# Editing a nanobody against Protein TAPETUM DETERMINANT 1-like

The target is Protein TAPETUM DETERMINANT 1-like, from Pentapetalae: MKIRSTLTSSLLFLGILAFVAAGERSEARRMLEDKCRKSDIEINQSPTVPLPSGIPTYKVEIANTCVSGCNISNIHLSCGGFSSARLINPTIFKRLSYNDCLVNDGKPLSSGAIISFDYANSFRYVLSVSSVACV

The starting nanobody, numbered sequentially along its chain, was: QVQLVESGGGLVQAGGSLRLSCAASGFTDGISEMAWYRQAPGKEREWVAAIAVGSGRTRYADSVKGRFTISRDNAKNTVYLQMNSLKPEDTAVYYCNVKVDLGLGGSIRYWGQGTQVTVSA

Co-folded model of the target and the binder:
């Protein structure tokens, strides 16, 4: 349901605000200027309506939680042998090779933005950020 | 470079009105939906209203139905929220939200920085 997906996005946004407060109180971070970090990209998965065939589906939301307004590009995920019985727009998410998936076709994801897609597989993939580039 | 710029927030007495605006710029892919959300202190962010760009269909949360009106300027990619008969419980930061559908069930949602609305008793 669109509203519940929106609530998930709101929870990610709340995480951004809490992280900024904690980061600003660290004395080490005051002395270092970070444009962006892998941890600024948060990934959530939740089950959704299975395919008519009964194959499970999962909604993936990938959020840029950078509170300083940084844009993050070239987001790569460790994704194992990722595959989906449901077609995914490759400009949103695609596997480049084993355990290397590209988000948003490498284009910048602006601060606060959330990209989402569904995949279908009996196997729920562990998705984690492997690399990013700061814009 | 995408930008969402909210304006129109402020302090108003209960029963009063405010009109929020959100100007969307830098979008190269077509916007499919524009919406308003709000977050009161200590509460989760909640959806308030949405307008579909293609159809113009509007939708509202039950808590604001009949009091708030969402509208869009088709020429300017600007969405408005007319808020009438304001109540203290409407006090929140109001966020503009834009959805771009990219097909095959994929999408990107963008958020503004928010504008404060405070309704005094």
């Amino acid at each position: 349901m669109k509203i519940r997906s929106t609530l998930t996005s709101s929870l990610l946004f709340l995480g951004i605000l809490a992280f900024v407060a904690a980061g600003e109180r660290s004395e080490a971070r005051r002395m270092l200027e970070d444009k962006c970090r892998k941890s600024d990209i948060e990934i959530n998965q939740s089950p959704t309506v299975p395919l008519p065939s009964g194959i499970p589906t999962y909604k993936v939301e990938i959020a840029n939680t950078c509170v300083s307004g940084c844009n993050i590009s070239n987001i790569h995920l460790s994704c194992g042998g990722f595959s989906s019985a449901r077609l995914i727009n490759p400009t949103i998410f695609k596997r480049l090779s084993y355990n290397d998936c590209l988000v948003n076709d490498g284009k910048p994801l602006s601060s606060g933005a959330i990209i989402s897609f569904d995949y279908a597989n009996s196997f729920r993939y562990v998705l984690s950020v492997s690399s990013v580039a700061c814009v | 470079q995408v930008q969402l710029v909210e304006s129109g927030g402020g302090l108003v007495q209960a029963g009063g009105s405010l009109r929020l605006s959100c100007a969307a710029s830098g979008f190269t892919d077509g916007i499919s939906e524009m919406a308003w959300y709000r977050q009161a202190p200590g509460k989760e962010r909640e959806w308030v209203a949405a307008i579909a760009v293609g159809s113009g269909r509007t939708r509202y949360a039950d808590s604001v139905k009949g009091r708030f009106t969402i509208s869009r300027d088709n020429a300017k990619n600007t969405v408005y929220l007319q808020m009438n008969s304001l109540k203290p419980e409407d006090t929140a930061v109001y966020y503009c939200n834009v959805k771009v559908d990219l097909g095959l069930g994929g999408s990107i949602r963008y958020w503004g920085q928010g504008t404060q609305v405070t309704v005094s008793a």

Every structure and every statement about binding here comes from computational prediction, not from measurement.

## The CDR3 loop

Round 1 tried Leu104Ser in CDR3, and predicted affinity decreased sharply. The binder's Leu104 had rested against Leu87, Ile88 and Asn89 in a target loop, and with serine the model could not place the nanobody reliably. A small polar side chain probably left this largely greasy patch uncovered.

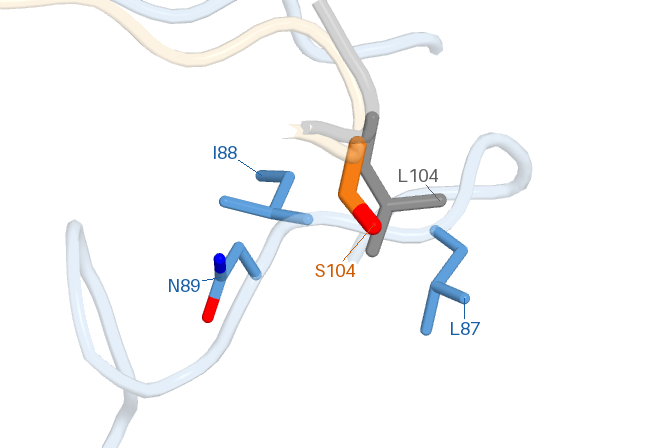
Leu104Ser is shown beside target Leu87, Ile88 and Asn89, with the old side chain in gray, the new one in orange and target residues in blue. These views use one predicted model apiece and draw its polar contacts as dashes; the text follows the consensus of the predictions, so the two can differ.

In round 2, Ile108Thr + Arg109His + Tyr110Gln made the nanobody far less likely to bind, by the model. These CDR3 residues had followed a target strand: Ile108 lay against Ile115, Arg109 hydrogen-bonded backbone to backbone with Ile114, and Tyr110 covered Ala113. No dependable arrangement emerged, perhaps because two nonpolar contacts were weakened at once.

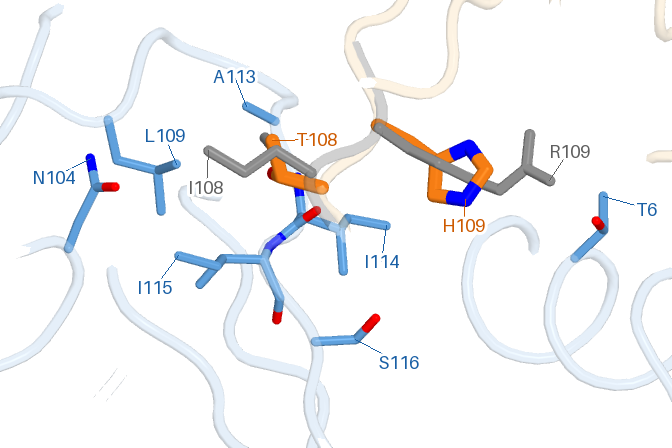
Arg109His and Ile108Thr are overlaid on the earlier pose, near target Ala113, Ile114 and Ile115.

Round 3 introduced Leu102Val in CDR3, and predicted affinity increased, making this the best design so far. Like leucine, valine hydrogen-bonded through its backbone to target Asn89 and touched Ile92, but it also nestled against Asn89. The binder's Ile108 now reached Ile92 too, suggesting that the change of shape let the loop settle more snugly.

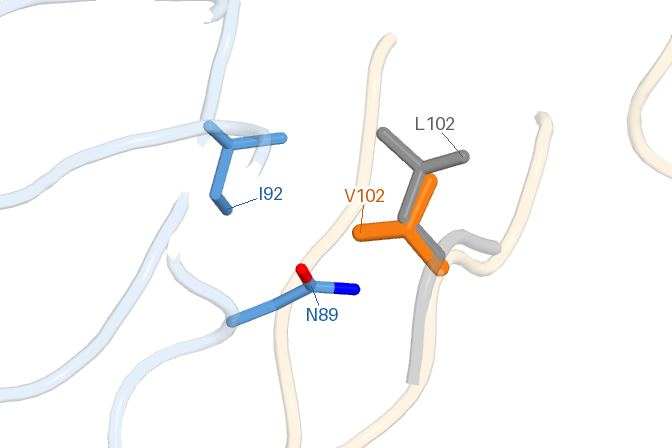
Leu102Val is shown with target Asn89 and Ile92.

Ser107Thr, in round 4, left predicted affinity essentially unchanged and was not kept. Both versions of this CDR3 residue paired with the backbone of target Ser116. Such a bond does not use the side chain, which may be why an extra methyl group mattered little.

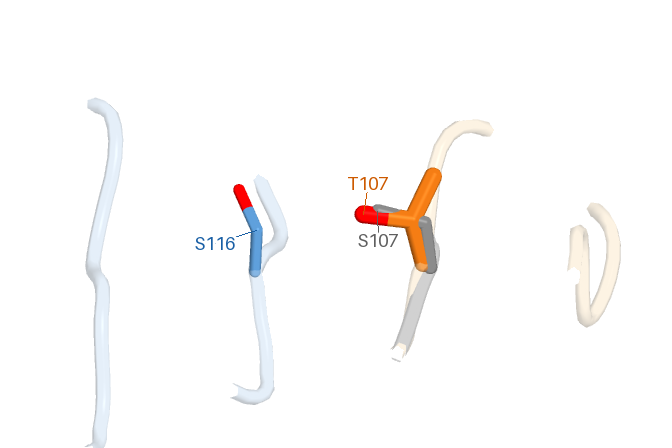
Ser107Thr is shown with target Ser116.

With Val102Tyr + Gly103Tyr + Tyr110Asp in round 5, predicted affinity fell steeply. Val102 had engaged target Asn89 and Ile92, Gly103 had brushed Asn89, and Tyr110 had covered Ala113, but the variant's position was uncertain. A ring replacing glycine could have strained the loop, and aspartate offers little to a nonpolar alanine. No single edit could be blamed.

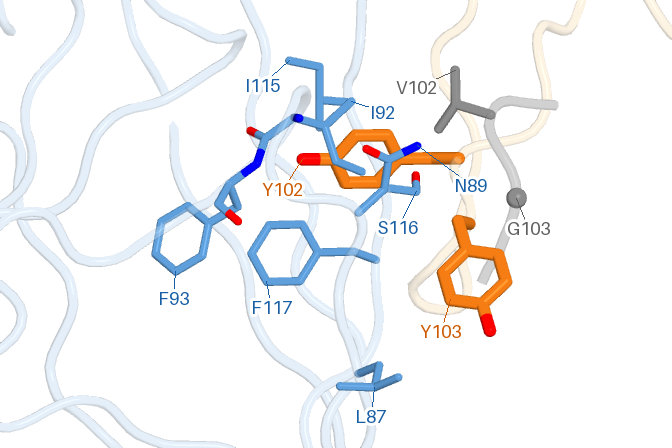
Val102Tyr and Gly103Tyr are overlaid on the earlier pose, near target Leu87, Asn89 and Ile92.

## CDR3 and the neighbouring loops

Round 6 combined Ala52Glu + Lys99Glu + Ser107Thr, which the model judged more likely to bind, and all three edits were carried forward. Binder positions 52 in CDR2 and 99 in CDR3 had no lasting target contact before or after, while Thr107 kept the backbone bond to target Ser116. Since Ser107Thr alone had been neutral, the glutamates may have helped indirectly through charge or loop shape. The contacts did not explain the gain.

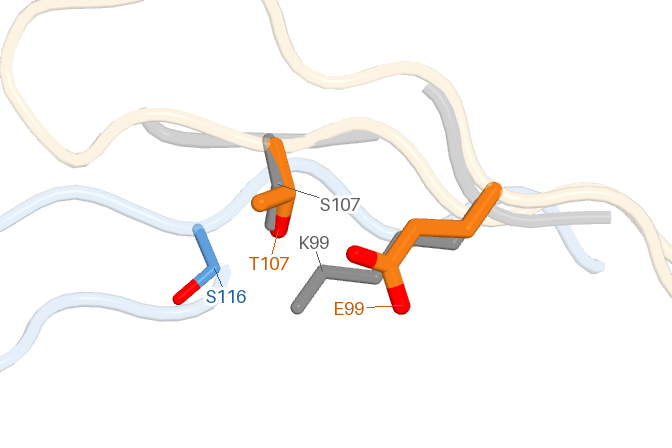
Ser107Thr and Lys99Glu are shown with target Ser116.

Round 7 brought Val102Gly + Ile108Thr + Arg109Ile and a large decrease in predicted affinity. Val102 and Ile108 had both leaned on target Ile92, with Ile108 also meeting Ile115 and Arg109 pairing with Ile114. The model found no trustworthy placement for the variant. Glycine has no side chain and threonine is partly polar, so the hydrophobic cluster may have come apart.

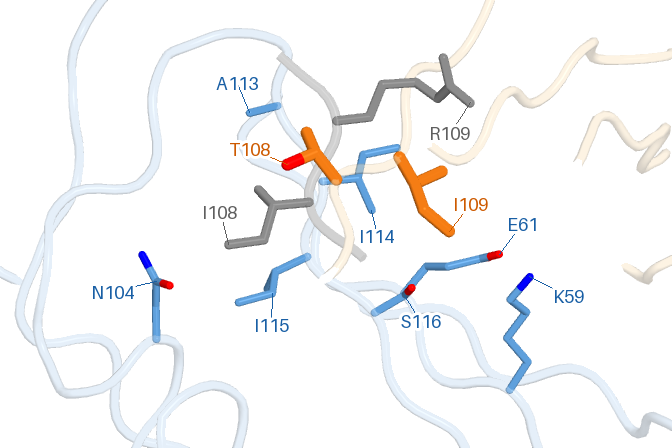
Arg109Ile and Ile108Thr are shown near target Ile114 and Ile115.

After Gly54Ser + Val102Tyr + Leu104Tyr in round 8, predicted affinity rose, and this became the best design so far. Position 54 in CDR2 stayed out of steady contact. Tyr102 preserved valine's contacts with target Asn89 and Ile92, while Tyr104 lay against Leu87 and gave up leucine's contact with Asn89.

Elsewhere, the binder's framework Gln1 gained a hydrogen bond to target Asn71, and Asp29 in CDR1 formed a salt bridge with target Lys107. The broad rings may have seated the nanobody so that these polar pairs could meet, although no edit was tested alone. Tyrosine at 102, also present in round 5, was evidently acceptable in this setting.

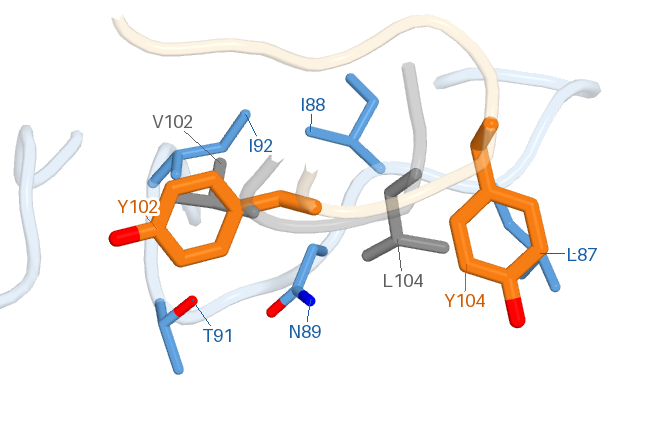
Val102Tyr and Leu104Tyr are shown near target Leu87, Asn89 and Ile92, with the old binder overlaid on the new pose.

Round 9 tested Arg57Met + Tyr102Leu + Tyr110His, and the nanobody became much less likely to bind, by the model. Position 57 in CDR2 made no steady contact either way. Leu102 kept the bond to target Asn89 and the contact with Ile92 but no longer pressed against Asn89, and the smaller, more polar His110 only grazed target Ser110 and Ala113. The nanobody shifted, bringing Tyr104 against Asn89 but losing the Asp29 salt bridge and Ile108's contact with Ile92. Those losses plausibly outweighed the gain.

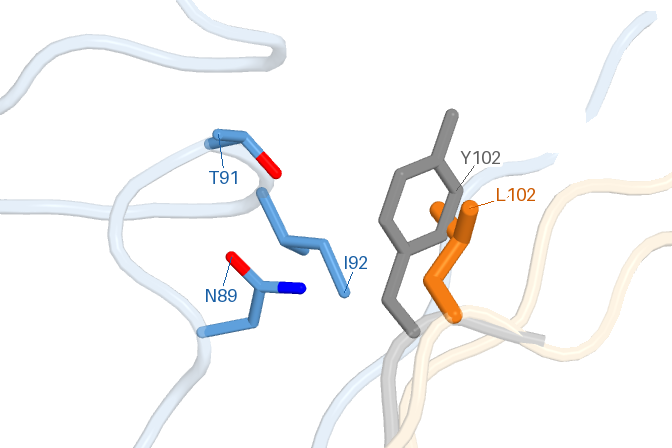
Tyr102Leu is shown with target Asn89, Thr91 and Ile92.

Thr28Val + Tyr104Pro + Gly106Ser, in round 10, lowered predicted affinity greatly. Thr28 in CDR1 had skimmed target Lys107, Tyr104 had covered Leu87, and Gly106 had passed lightly by Ile92, Ser116 and Phe117. The variant could not be positioned with confidence. Adding proline and removing glycine both restrict a backbone, so CDR3 may have lost access to its binding shape.

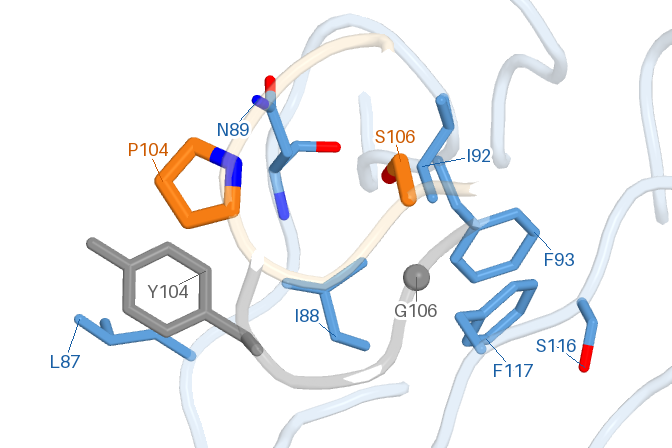
Gly106Ser and Tyr104Pro are overlaid on the earlier pose, near target Leu87, Ile92, Ser116 and Phe117.

## CDR3 along the target's strand and loop

Round 11 made Tyr102Leu + Tyr104Leu + Arg109Asp, and predicted affinity dropped a long way. Leu104 touched target Leu87 and Asn89, and Asp109 kept the backbone pairing with Ile114 despite its reversed charge. Leu102 retained its hydrogen bond but lost its snug fit against Asn89, and Ile108 again parted from Ile92. That contact had also been missing in the starting design and round 9, suggesting that leucine at 102 disfavored it.

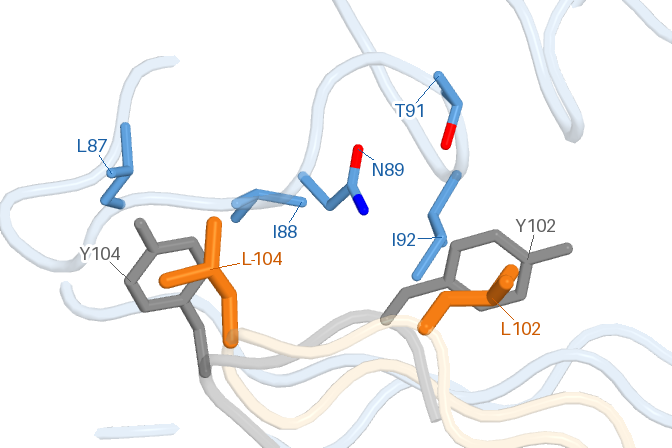
Tyr104Leu and Tyr102Leu are shown with target Leu87, Asn89 and Ile92.

In round 12, Arg59Lys + Thr107Glu + Arg109Lys left the design far less likely to bind, by the model. The backbone bonds to target Ser116 and Ile114 both survived. Glu107 even added a salt bridge to target Lys2, and Lys59 in CDR2 brushed Met1, where arginine had made no steady contact. These contacts did not account for the decline, though salt bridges to a flexible chain end often contribute little.

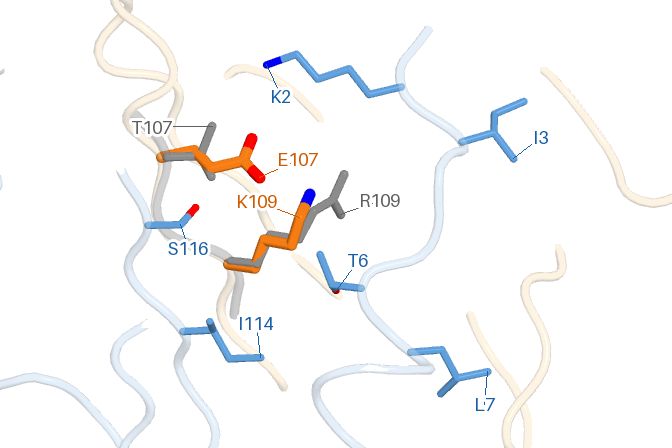
Thr107Glu and Arg109Lys are shown with target Lys2, Ile114 and Ser116.

Predicted affinity with Tyr102Asn + Ile108Phe + Arg109Lys, in round 13, was far lower. The earlier contacts with target Asn89, Ile92, Ile114 and Ile115 gave way to an uncertain arrangement. Asparagine offers little nonpolar surface to Ile92, and phenylalanine may have been too bulky for the space between Ile92 and Ile115.

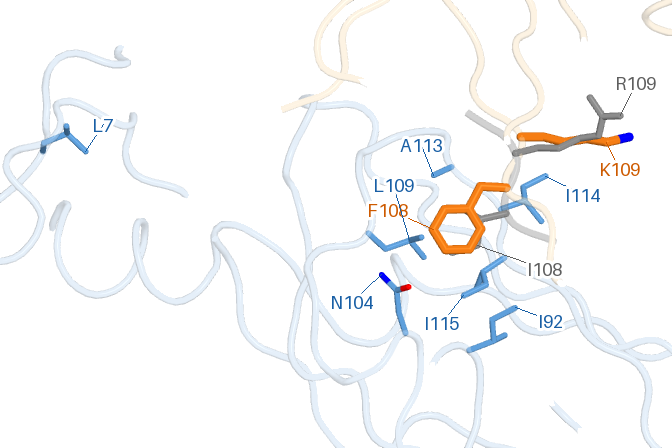
Ile108Phe and Arg109Lys are shown near target Ile92, Ile114 and Ile115.

Round 14 tried Ile108Leu + Arg109Ile + Tyr110Arg, and the modelled likelihood of binding fell sharply. The stretch that had run beside target Ala113 to Ile115 no longer had a reliable placement. Leucine is hydrophobic but lacks isoleucine's strand-favoring branch near the backbone, and arginine put a charge where a ring had covered Ala113. Any of the three edits could have contributed.

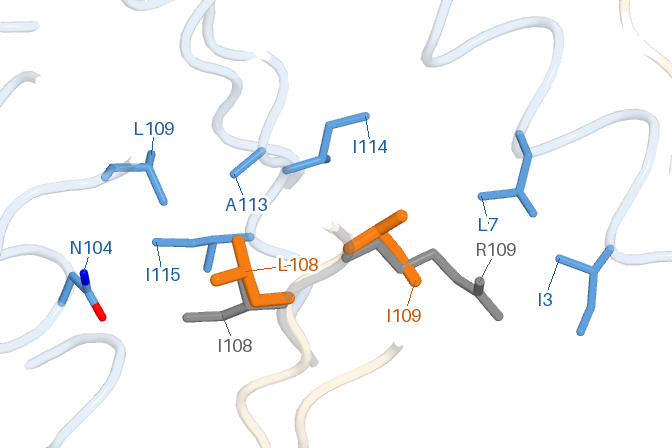
Ile108Leu and Arg109Ile are overlaid on the earlier pose, near target Ala113, Ile114 and Ile115.

Glu52Met + Tyr104Leu + Thr107Ser, in round 15, produced a large decrease in predicted affinity. Position 52 still had no steady partner, Leu104 touched target Ile88 as well as Leu87, and Ser107 kept the bond to Ser116. The contacts offered no clear cause. Because serine and threonine had been interchangeable in round 4, losing the glutamate or the tyrosine seemed the likelier reason.

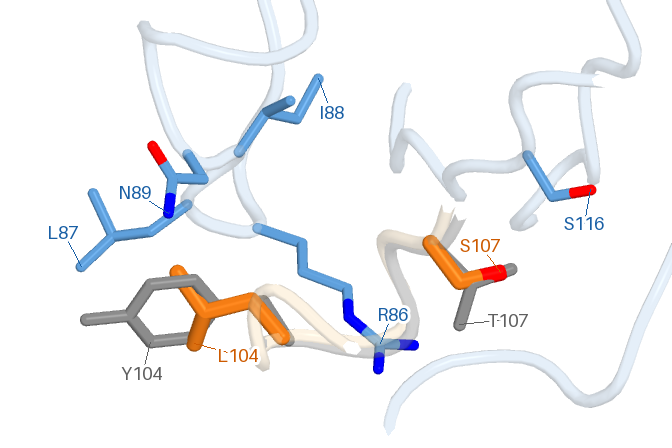
Tyr104Leu and Thr107Ser are shown with target Leu87, Ile88 and Ser116.

Round 16 tested Ile108Arg alone, and the model found binding far less likely. Isoleucine had bridged target Ile92 and Ile115, whereas the arginine variant had no convincing placement. A long, charged side chain probably could not be accommodated between two nonpolar ones.

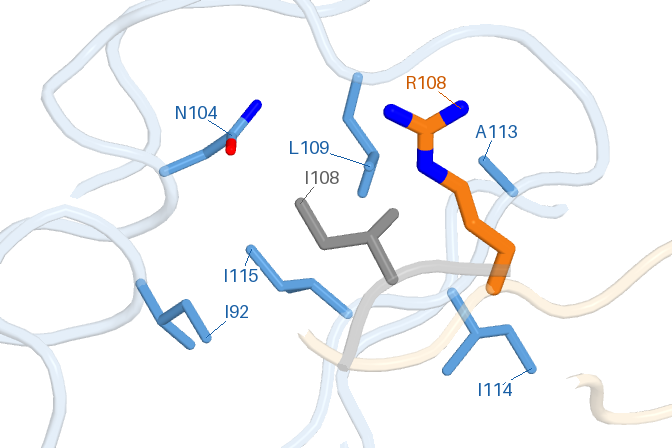
Ile108Arg is shown near target Ile92, Leu109 and Ile115.

## The interface as a whole

The best design overall came from round 8, with a confidently modelled interface and predicted affinity far above the start. It carried Ala52Glu + Gly54Ser + Lys99Glu + Leu102Tyr + Leu104Tyr + Ser107Thr.

Its sequence was: QVQLVESGGGLVQAGGSLRLSCAASGFTDGISEMAWYRQAPGKEREWVAAIEVSSGRTRYADSVKGRFTISRDNAKNTVYLQMNSLKPEDTAVYYCNVEVDYGYGGTIRYWGQGTQVTVSA

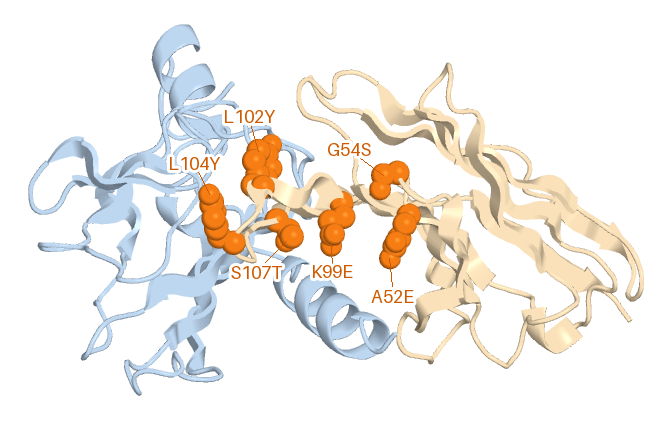
The final complex is shown with the target in pale blue, the binder in pale orange and side chains that differ from the start as orange spheres.

The predictions favor a CDR3 that pairs with the target's strand while covering the neighbouring hydrophobic patch. Binder positions 107 and 109 supply backbone bonds to target Ser116 and Ile114, with threonine or serine at 107 and arginine at 109. Isoleucine at 108 fits between target Ile92 and Ile115, and tyrosine at 110 covers Ala113, although 109 and 110 were only ever changed alongside other positions.

Against the target's loop, the model favors tyrosine or valine over leucine at 102, beside Asn89 and Ile92, and a large side chain with a nonpolar face at 104, over Leu87. At the rim, the binder's Gln1 meets target Asn71 and Pro108, and its Asp29 pairs with target Lys107. The glutamates at 52 and 99 accompanied a predicted gain without any steady target contact.

The clearest things to avoid, by these predictions, are a small polar residue at 104 and a positive charge at 108. Combined edits also argue, less directly, against small or polar replacements at 102, loss of the tyrosine at 110, and stiffening CDR3 with proline or by replacing its glycines at 103 and 106.